# Side-chain replacements in a minibinder against a CENP-V/GFA domain-containing protein

The target was a CENP-V/GFA domain-containing protein from Paraphaeosphaeria, possibly a single domain of it: MSTKAYTGSCHCGDVKYQIRLTLPPNDTIGFDGTRIYKCNCSTCHKMGMFHCRPNDLANDFIVTSPAKIEDVGEYRCFSEQIGWYFCKRCGVRTFGMGGEWVSEEIDVAKWSGKENGSGELQKVLKTTPVSGGATGYDGKRLHYVSVNGTTLDDIDLIDVHDQGWMYYVENKHKKDGENPQMRFKEPFKGGCY

The starting design was a 90-residue minibinder: EYIEDIRMEIDLPDEEEAMKFVKEVNKLVNELKEEYKDVTIRQQFEFKNVKVDGKKRIRMKGLIRVESDDKDVLRKVVKELIKKLEELKQ

The predicted pose of the binder on its target:
């Protein structure tokens, strides 16, 4: 198990981020650690996202471009607790976030694992839980981060699937109290594509 | 806060039987939530197609996480859960 920094971006390069992923995931059935999945709810299906969630939402995800989140397209639906972000120029869906954006000046090269860094500080965006009373599915203050796995550099989603790190989620027909979240190790009819 | 994870793995004949089992577990969990207001119970199930002795089966992994600020309540709920889960497996 190791943690590495990965870069990702939209197609035109206007939206860029970095994410640390701890791989292999600890346990695909658990509640903690890296999560790599395809959800079949109408939002996720229409957006075409393969979700990659880092272990530490606050510290393992940064947006390096643009400097202001207002320059990224944002879509909200249903409870409106999650912003689904896309490049305003090329349209690519890059990440989803529920929480609050904050700015920080960091040496990005050092953050990504270069021992000496670049020696230059850059303004990046990071995330924190909501400051209000909204709660996530775990009963804690809402905090959600996922990147679209098709926008990640140097990750092959077929390799992720073949290693059993990806799961396929049935959320289209889920009802609270009757059926808990059902995760499948394989794509299923009506589920993924 | 105190946390206990109950893990299970069961090979079932087909998807219909897997869904029946998940529904029974969910019913049990909901009954405990009604009886014990000071616990949080979360559950997740993962399914995989497998072959066992040449026959197709559904392998179900389950995780039930029980959380409470009261260690004695947590232990009581977990003990009751395990007992009732064993009864369902018959």
């Amino acid at each position: 198990m190791s943690t590495k920094a990965y870069t990702g971006s939209c197609h035109c390069g206007d939206v860029k981020y970095q994410i640390r992923l701890t791989l292999p995931p600890n346990d695909t059935i658990g509640f903690d650690g890296t999560r790599i999945y395809k959800c079949n709810c109408s939002t996720c299906h229409k957006m075409g996202m393969f979700h990659c969630r880092p272990n530490d939402l606050a510290n393992d995800f940064i947006v390096t471009s643009p400097a202001k989140i207002e320059d990224v397209g944002e879509y909200r639906c249903f409870s409106e607790q999650i912003g689904w972000y896309f490049c305003k120029r090329c349209g690519v869906r890059t990440f989803g976030m529920g929480g609050e954006w904050v700015s920080e000046e960091i040496d990005v090269a050092k953050w990504s694992g270069k021992e000496n860094g670049s020696g230059e500080l850059q303004k990046v965006l990071k995330t924190t839980p909501v400051s209000g009373g909204a709660t996530g599915y775990d009963g804690k203050r809402l905090h959600y981060v996922s990147v679209n796995g098709t926008t990640l550099d140097d990750i092959d989603l077929i390799d992720v699937h073949d290693q059993g790190w990806m799961y396929y989620v049935e959320n289209k027909h889920k009802k609270d109290g009757e059926n808990p979240q059902m995760r499948f190790k394989e794509p299923f009819k009506g589920g993924c594509y | 806060e105190y946390i206990e994870d109950i893990r299970m793995e069961i090979d079932l004949p087909d998807e219909e039987e897997a869904m029946k089992f998940v529904k029974e577990v969910n019913k049990l969990v909901n009954e405990l939530k009604e009886e014990y207001k000071d616990v949080t119970i979360r559950q997740q199930f993962e399914f995989k197609n497998v072959k066992v002795d040449g026959k197709k089966r559904i392998r179900m992994k389950g995780l039930i996480r029980v959380e409470s600020d009261d260690k004695d309540v947590l232990r009581k709920v977990v003990k009751e859960l395990i007992k009732k889960l064993e009864e369902l497996k018959q």

The site centered on the target's Gln181–Phe184 strand, flanked by Pro180 and Lys185. The binder's second strand paired with it through the backbones of Phe45 and Phe47, while the binder's first helix rested against target Pro180 and Met182. A target loop carrying Ile29, Gly30 and Phe31 lay against the binder's sheet. All structures and binding effects described here were computational estimates, untested by experiment.

1. The first candidate carried F45K. Binder Phe45 had rested on target Pro180 and formed backbone hydrogen bonds with Gln181 and Arg183. The result was predicted to be a looser binder than the running best, at this point the starting design. No reliable bound arrangement emerged. Lysine can make the same backbone bonds, so the loss probably came from exchanging an aromatic ring, well suited to lying against proline, for a flexible, charged chain.

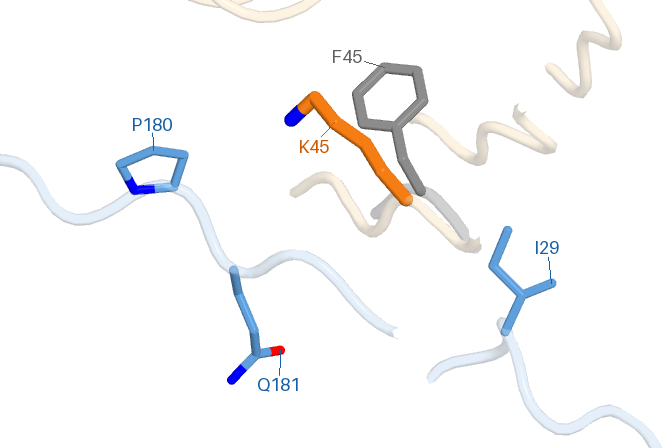
F45K near target Ile29, Pro180 and Gln181, with the old side chain gray, the new one orange and target residues blue. Each close-up shows one of several predicted models, with close polar atoms joined by dashes; the discussion ignores those that don't recur across predictions.

2. Q43L replaced a second-strand glutamine that touched target Pro180. In this variant, the modeled association was about as strong as in the running best, which was retained. Leucine still touched Pro180, and neighboring binder Gln44 gained a hydrogen bond to the backbone of target Gln181. The proline contact apparently accepted either a polar or a nonpolar side chain of this size.

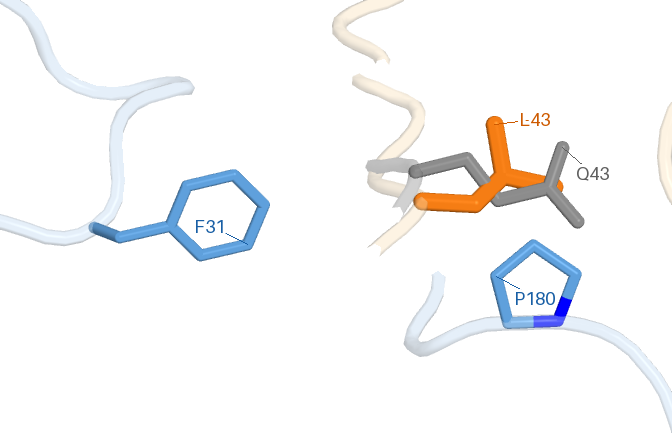
Q43L beside target Phe31 and Pro180.

3. R42K and E46R came together on the second strand. Arg42 had contacted target Phe31 and Asp138, while Glu46 had touched target Ile29 and Arg183, hydrogen-bonded to Thr28 and formed a salt bridge with Lys185. Their predicted effect was to reduce binding greatly, and the binder could not be placed with confidence. Reversing a charge beside target Arg183 and Lys185 was a plausible cause, although the shorter lysine at position 42 may also have mattered.

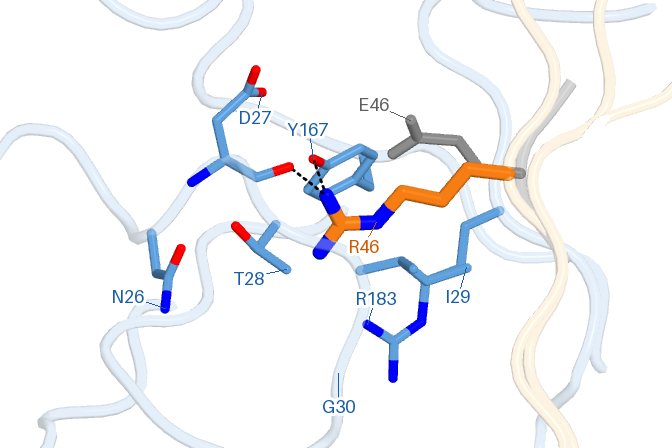
E46R with target residues including Thr28, Ile29, Tyr167 and Arg183.

4. This candidate combined N26K in the helix with L63Q on the third strand. Binder Asn26 had met target Pro180, and Leu63 had covered target Ile29, Gly30 and Phe31. Computed binding deteriorated. Lys26 only grazed target Glu178, Asn179 and Pro180, and Gln63 kept Phe31 alone. Poorer packing at either position could have accounted for the loss.

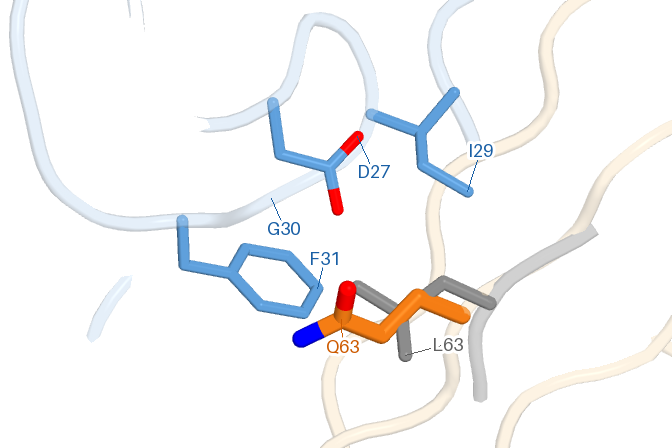
L63Q alongside target Asp27, Ile29, Gly30 and Phe31.

5. E46F, on its own, replaced the glutamate that reached target Thr28, Ile29, Arg183 and Lys185. It was predicted to be highly detrimental, and the modeled complex was too uncertain for its contacts to be read. A phenyl ring can supply neither the hydrogen bond nor the salt bridge, which suggested that hydrophobic bulk was a poor substitute for an acid beside these basic residues.

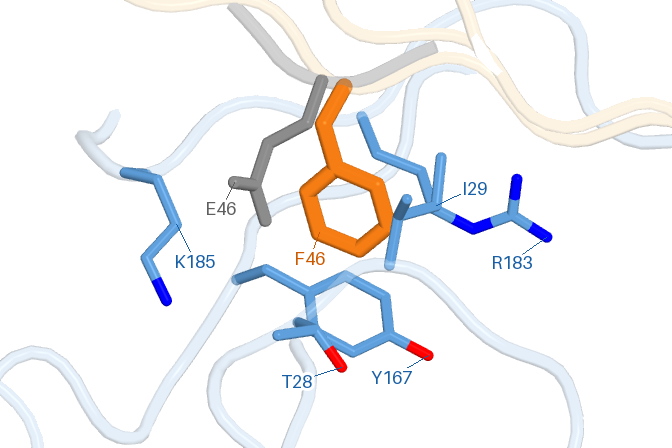
E46F among target Thr28, Ile29, Tyr167, Arg183 and Lys185.

6. R7F was paired with K23N. Arg7, on the first strand, had formed a salt bridge with target Asp27, whereas Lys23 in the helix had no consistent target contact. The resulting design was expected to bind more loosely than the running best, and its position on the target was unresolved. Losing the arginine's polar interaction was one possible reason. Another was that asparagine suits a helix less well than lysine does.

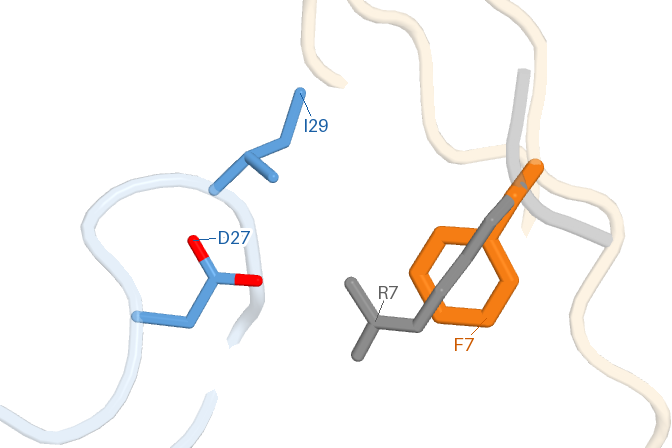
R7F near target Asp27 and Ile29.

7. Q44L replaced a second-strand glutamine that lay against target Ile29, Phe31 and Arg183 and hydrogen-bonded to the last of these. In this variant, the predicted association was stronger, and it became the running best. Leu44 kept all three neighbors and added target Gly30 and Gln181, while binder Gln43 gained a backbone pairing with Gln181. Binder Arg7 exchanged its salt bridge for a hydrogen bond to the backbone of target Ile29, and binder Glu46 lost its bond to Thr28. A nonpolar side chain seemingly fitted the hydrophobic loop well enough to outweigh the lost polar interactions.

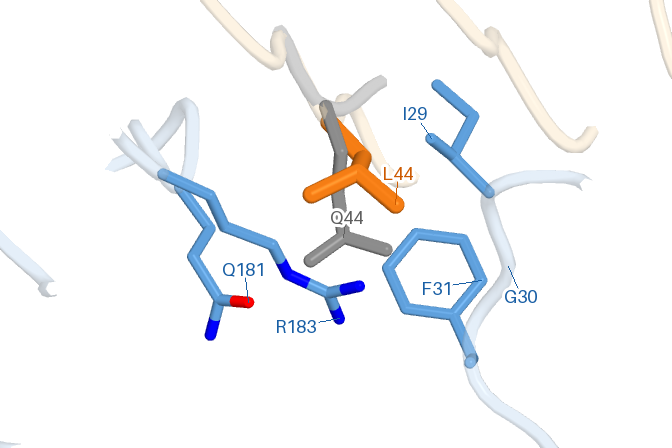
Q44L with target Ile29, Gly30, Phe31, Gln181 and Arg183.

8. K48W and K61W replaced two sheet lysines, which touched target Lys185 and Ile29 respectively. Relative to the new running best, their computed effect was to reduce binding. Each tryptophan kept its predecessor's partner, but binder Glu46 stopped packing against target Lys185 and gained a salt bridge with Arg183. The large rings may have disturbed their surroundings without reaching anything new, though neither could be singled out.

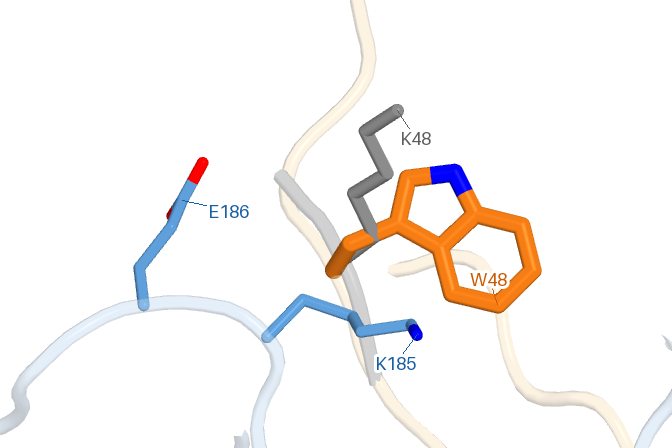
K48W beside target Lys185 and Glu186.

9. F47I altered a residue whose ring lay on target Met182 and Phe184 and whose backbone paired with Arg183 and Lys185. Predicted binding remained comparable, and the replacement was not kept. Ile47 preserved all those contacts. Target Met182 lost binder Met19 but gained Val22 and Phe45, and binder Asn26 bonded to the backbone of target Glu178 while binder Gln43 lost its pairing. Repacking probably compensated for the smaller hydrophobic side chain.

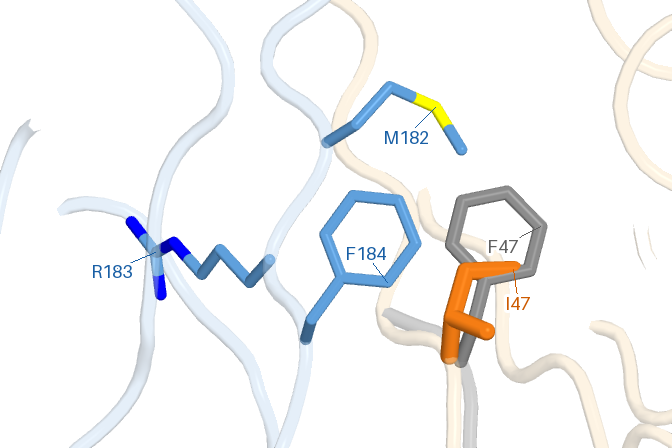
F47I against target Met182, Arg183 and Phe184.

10. E17A was combined with F47I, changing a helix glutamate with no regular target partner along with the ring on target Met182 and Phe184. The pair was predicted to be neutral and was set aside. Ile47 again held the original contacts, and Ala17 stayed out of the interface. Binder Val22 gained target Met182, while Gln43 lost its backbone pairing and Glu46 its packing against target Arg183. The resemblance to F47I alone suggested that position 17 mattered little.

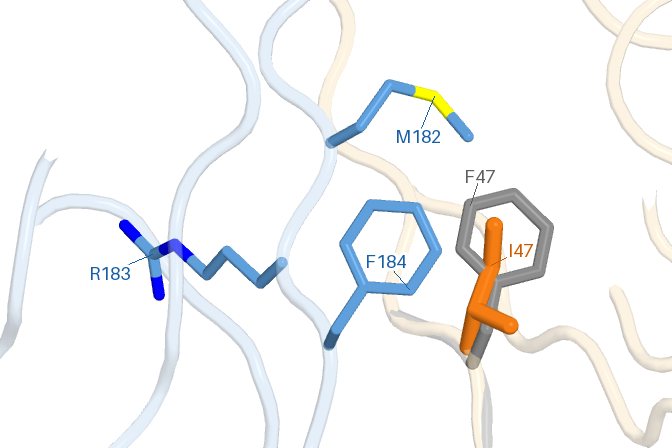
F47I, from the candidate also carrying E17A, with target Met182, Arg183 and Phe184.

11. E15Q came with R65E. Glu15 in the helix had made no lasting target contact, while Arg65 on the third strand had touched target Phe31 and formed a salt bridge with Asp32. The result was a tighter predicted binder, and both replacements joined Q44L in the running best. Gln15 reached target Phe184, Phe188 and Lys189, hydrogen-bonding to the Lys189 backbone, and binder Asn49 gained a hydrogen bond to target Glu186. Glu65 merely brushed Phe31. A neutral amide can donate a hydrogen bond and is easier to bury beside aromatic rings than a carboxylate, which offered a likely explanation, but neither replacement was tested alone.

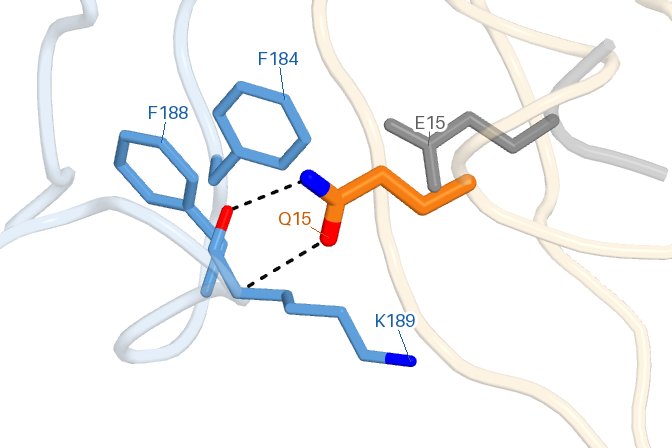
E15Q with target Phe184, Phe188 and Lys189.

12. R42Q replaced the arginine lying against target Phe31 and Asp138. The modeled association was about as strong as in the running best, so Arg42 stayed. Gln42 kept Phe31 and gave up Asp138, implying that the positive charge and the reach to the aspartate contributed little.

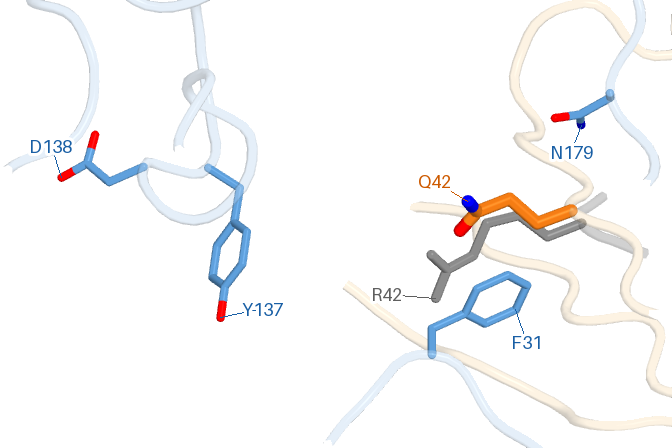
R42Q near target Phe31, Tyr137, Asp138 and Asn179.

13. G62W put a side chain on a third-strand glycine that had only marginal contact with target Ile29. Its predicted effect was to reduce binding. Trp62 made equally faint contact, and binder Phe45 gained packing against target Met182. These contacts did not explain the loss, though crowding within the binder's own fold was possible.

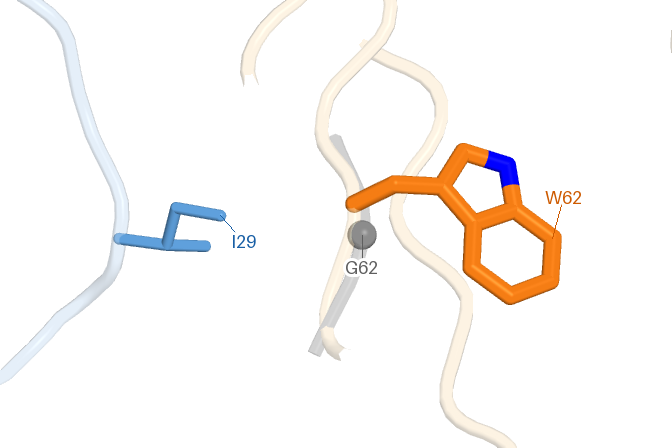
G62W near target Ile29.

14. N26S and E46S shortened two binder side chains, Asn26 on target Pro180 and Glu46 on target Ile29 and Lys185. Computed binding deteriorated. Ser26 scarcely reached the proline and Ser46 retained only Ile29, although binder Arg42 and Gln43 picked up contacts with target Tyr137. Either shortening could have been responsible. Together with the arginine and phenylalanine candidates, the result was consistent with position 46 preferring glutamate's length and charge.

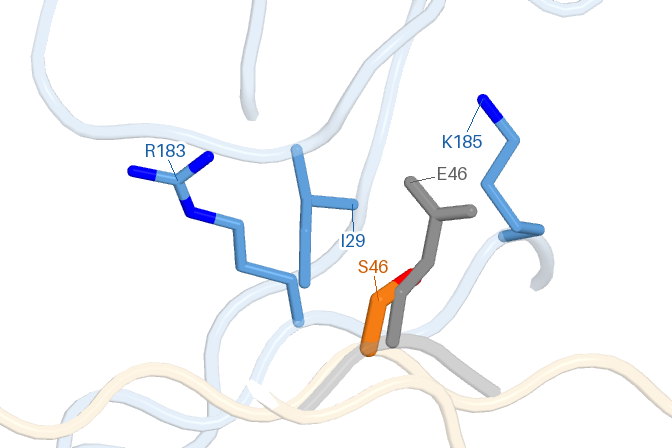
E46S with target Ile29, Arg183 and Lys185.

15. E65D shortened the acid that lightly touched target Phe31. It was predicted to be neutral and was not adopted. Asp65 touched Phe31 just as lightly, and the backbone of binder Gln43 gained a hydrogen bond to target Tyr137. At this edge of the interface, the acid's length appeared unimportant.

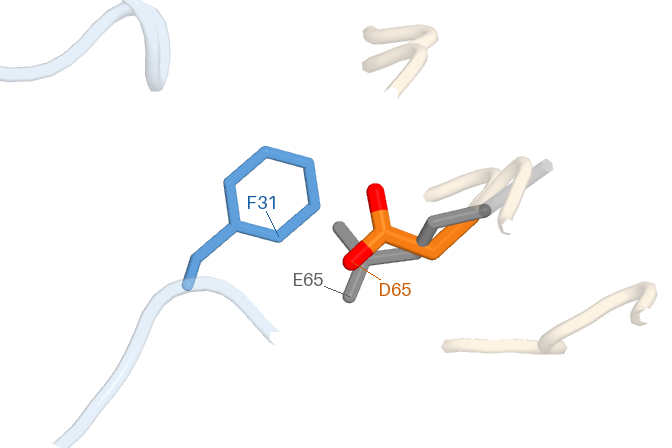
E65D beside target Phe31.

16. I41L changed a second-strand isoleucine that skimmed target Asn179. The resulting design was expected to bind about as tightly as the running best, which stayed in place. Leu41 had no persistent target contact, so the original touch was probably dispensable.

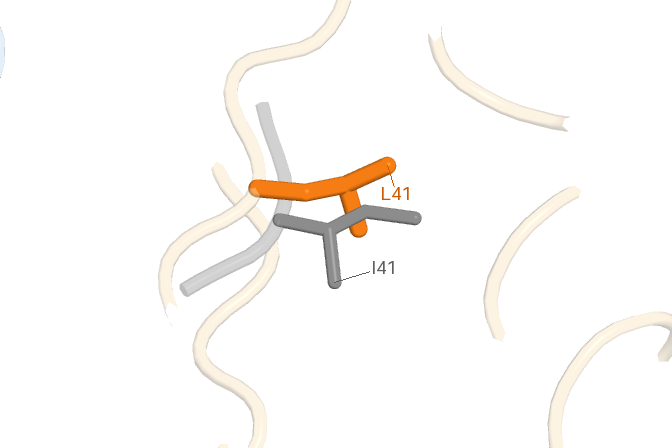
I41L, with no target residue close enough to be drawn.

17. V22I enlarged a helix valine that sat against target Pro180 and Met182. In this variant, the predicted association was weaker than in the running best. Ile22 kept only Pro180. Binder Gln15 lost both its packing and its hydrogen bond with target Lys189, although Glu46 regained contact with target Arg183. The extra carbon may have shifted the helix enough to disturb contacts two turns away.

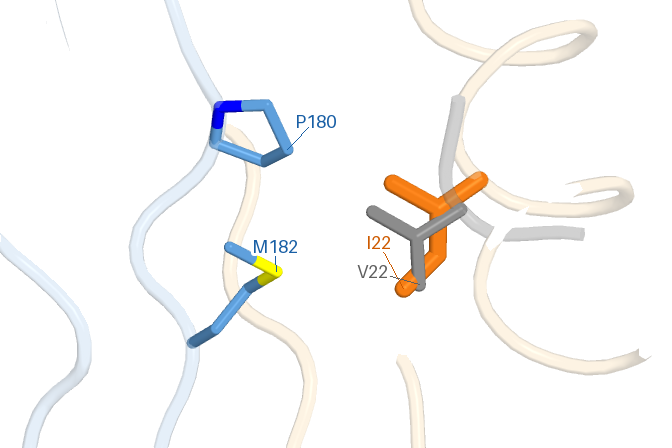
V22I against target Pro180 and Met182.

The best design overall was candidate 11, carrying E15Q, Q44L and R65E. It was predicted to bind far better than the starting design, with a confidently modeled interface.

Its sequence was: EYIEDIRMEIDLPDQEEAMKFVKEVNKLVNELKEEYKDVTIRQLFEFKNVKVDGKKRIRMKGLIEVESDDKDVLRKVVKELIKKLEELKQ

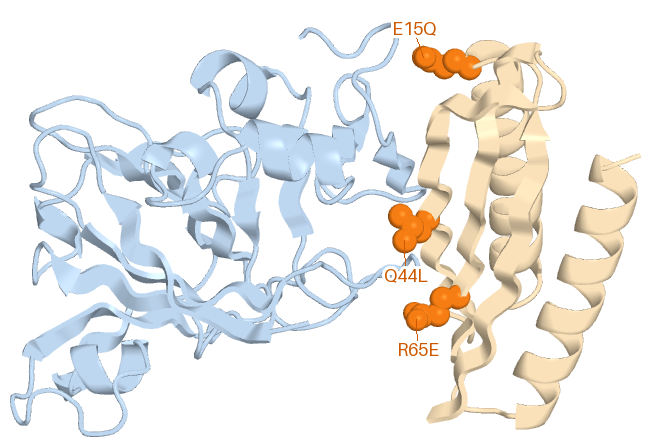
The whole final complex, with the target pale blue, the binder pale orange and the side chains changed by E15Q, Q44L and R65E as orange spheres.

The predictions favored a binder strand paired with the backbone of target Gln181, Arg183 and Lys185 through positions 43, 45 and 47, and supported by hydrophobic side chains. Binder Leu44 and Leu63 covered target Ile29 and Phe31, Phe45 rested on target Pro180, and either phenylalanine or isoleucine at 47 served for target Met182 and Phe184. Position 46, beside target Lys185, fared best as glutamate. In the helix, valine was preferred to isoleucine at 22. With less certainty, because they changed only in pairs, the predictions also favored Gln15 reaching target Phe188 and Lys189, Asn26 on target Pro180, and Arg7 bonding to the target loop.

Binder positions 17, 41, 42, 43 and 65 showed room for variation. The predictions argued against lysine at 45, giving up the glutamate at 46, and tryptophan at 62 or at 48 and 61 together. They also cast doubt on a polar residue at 63.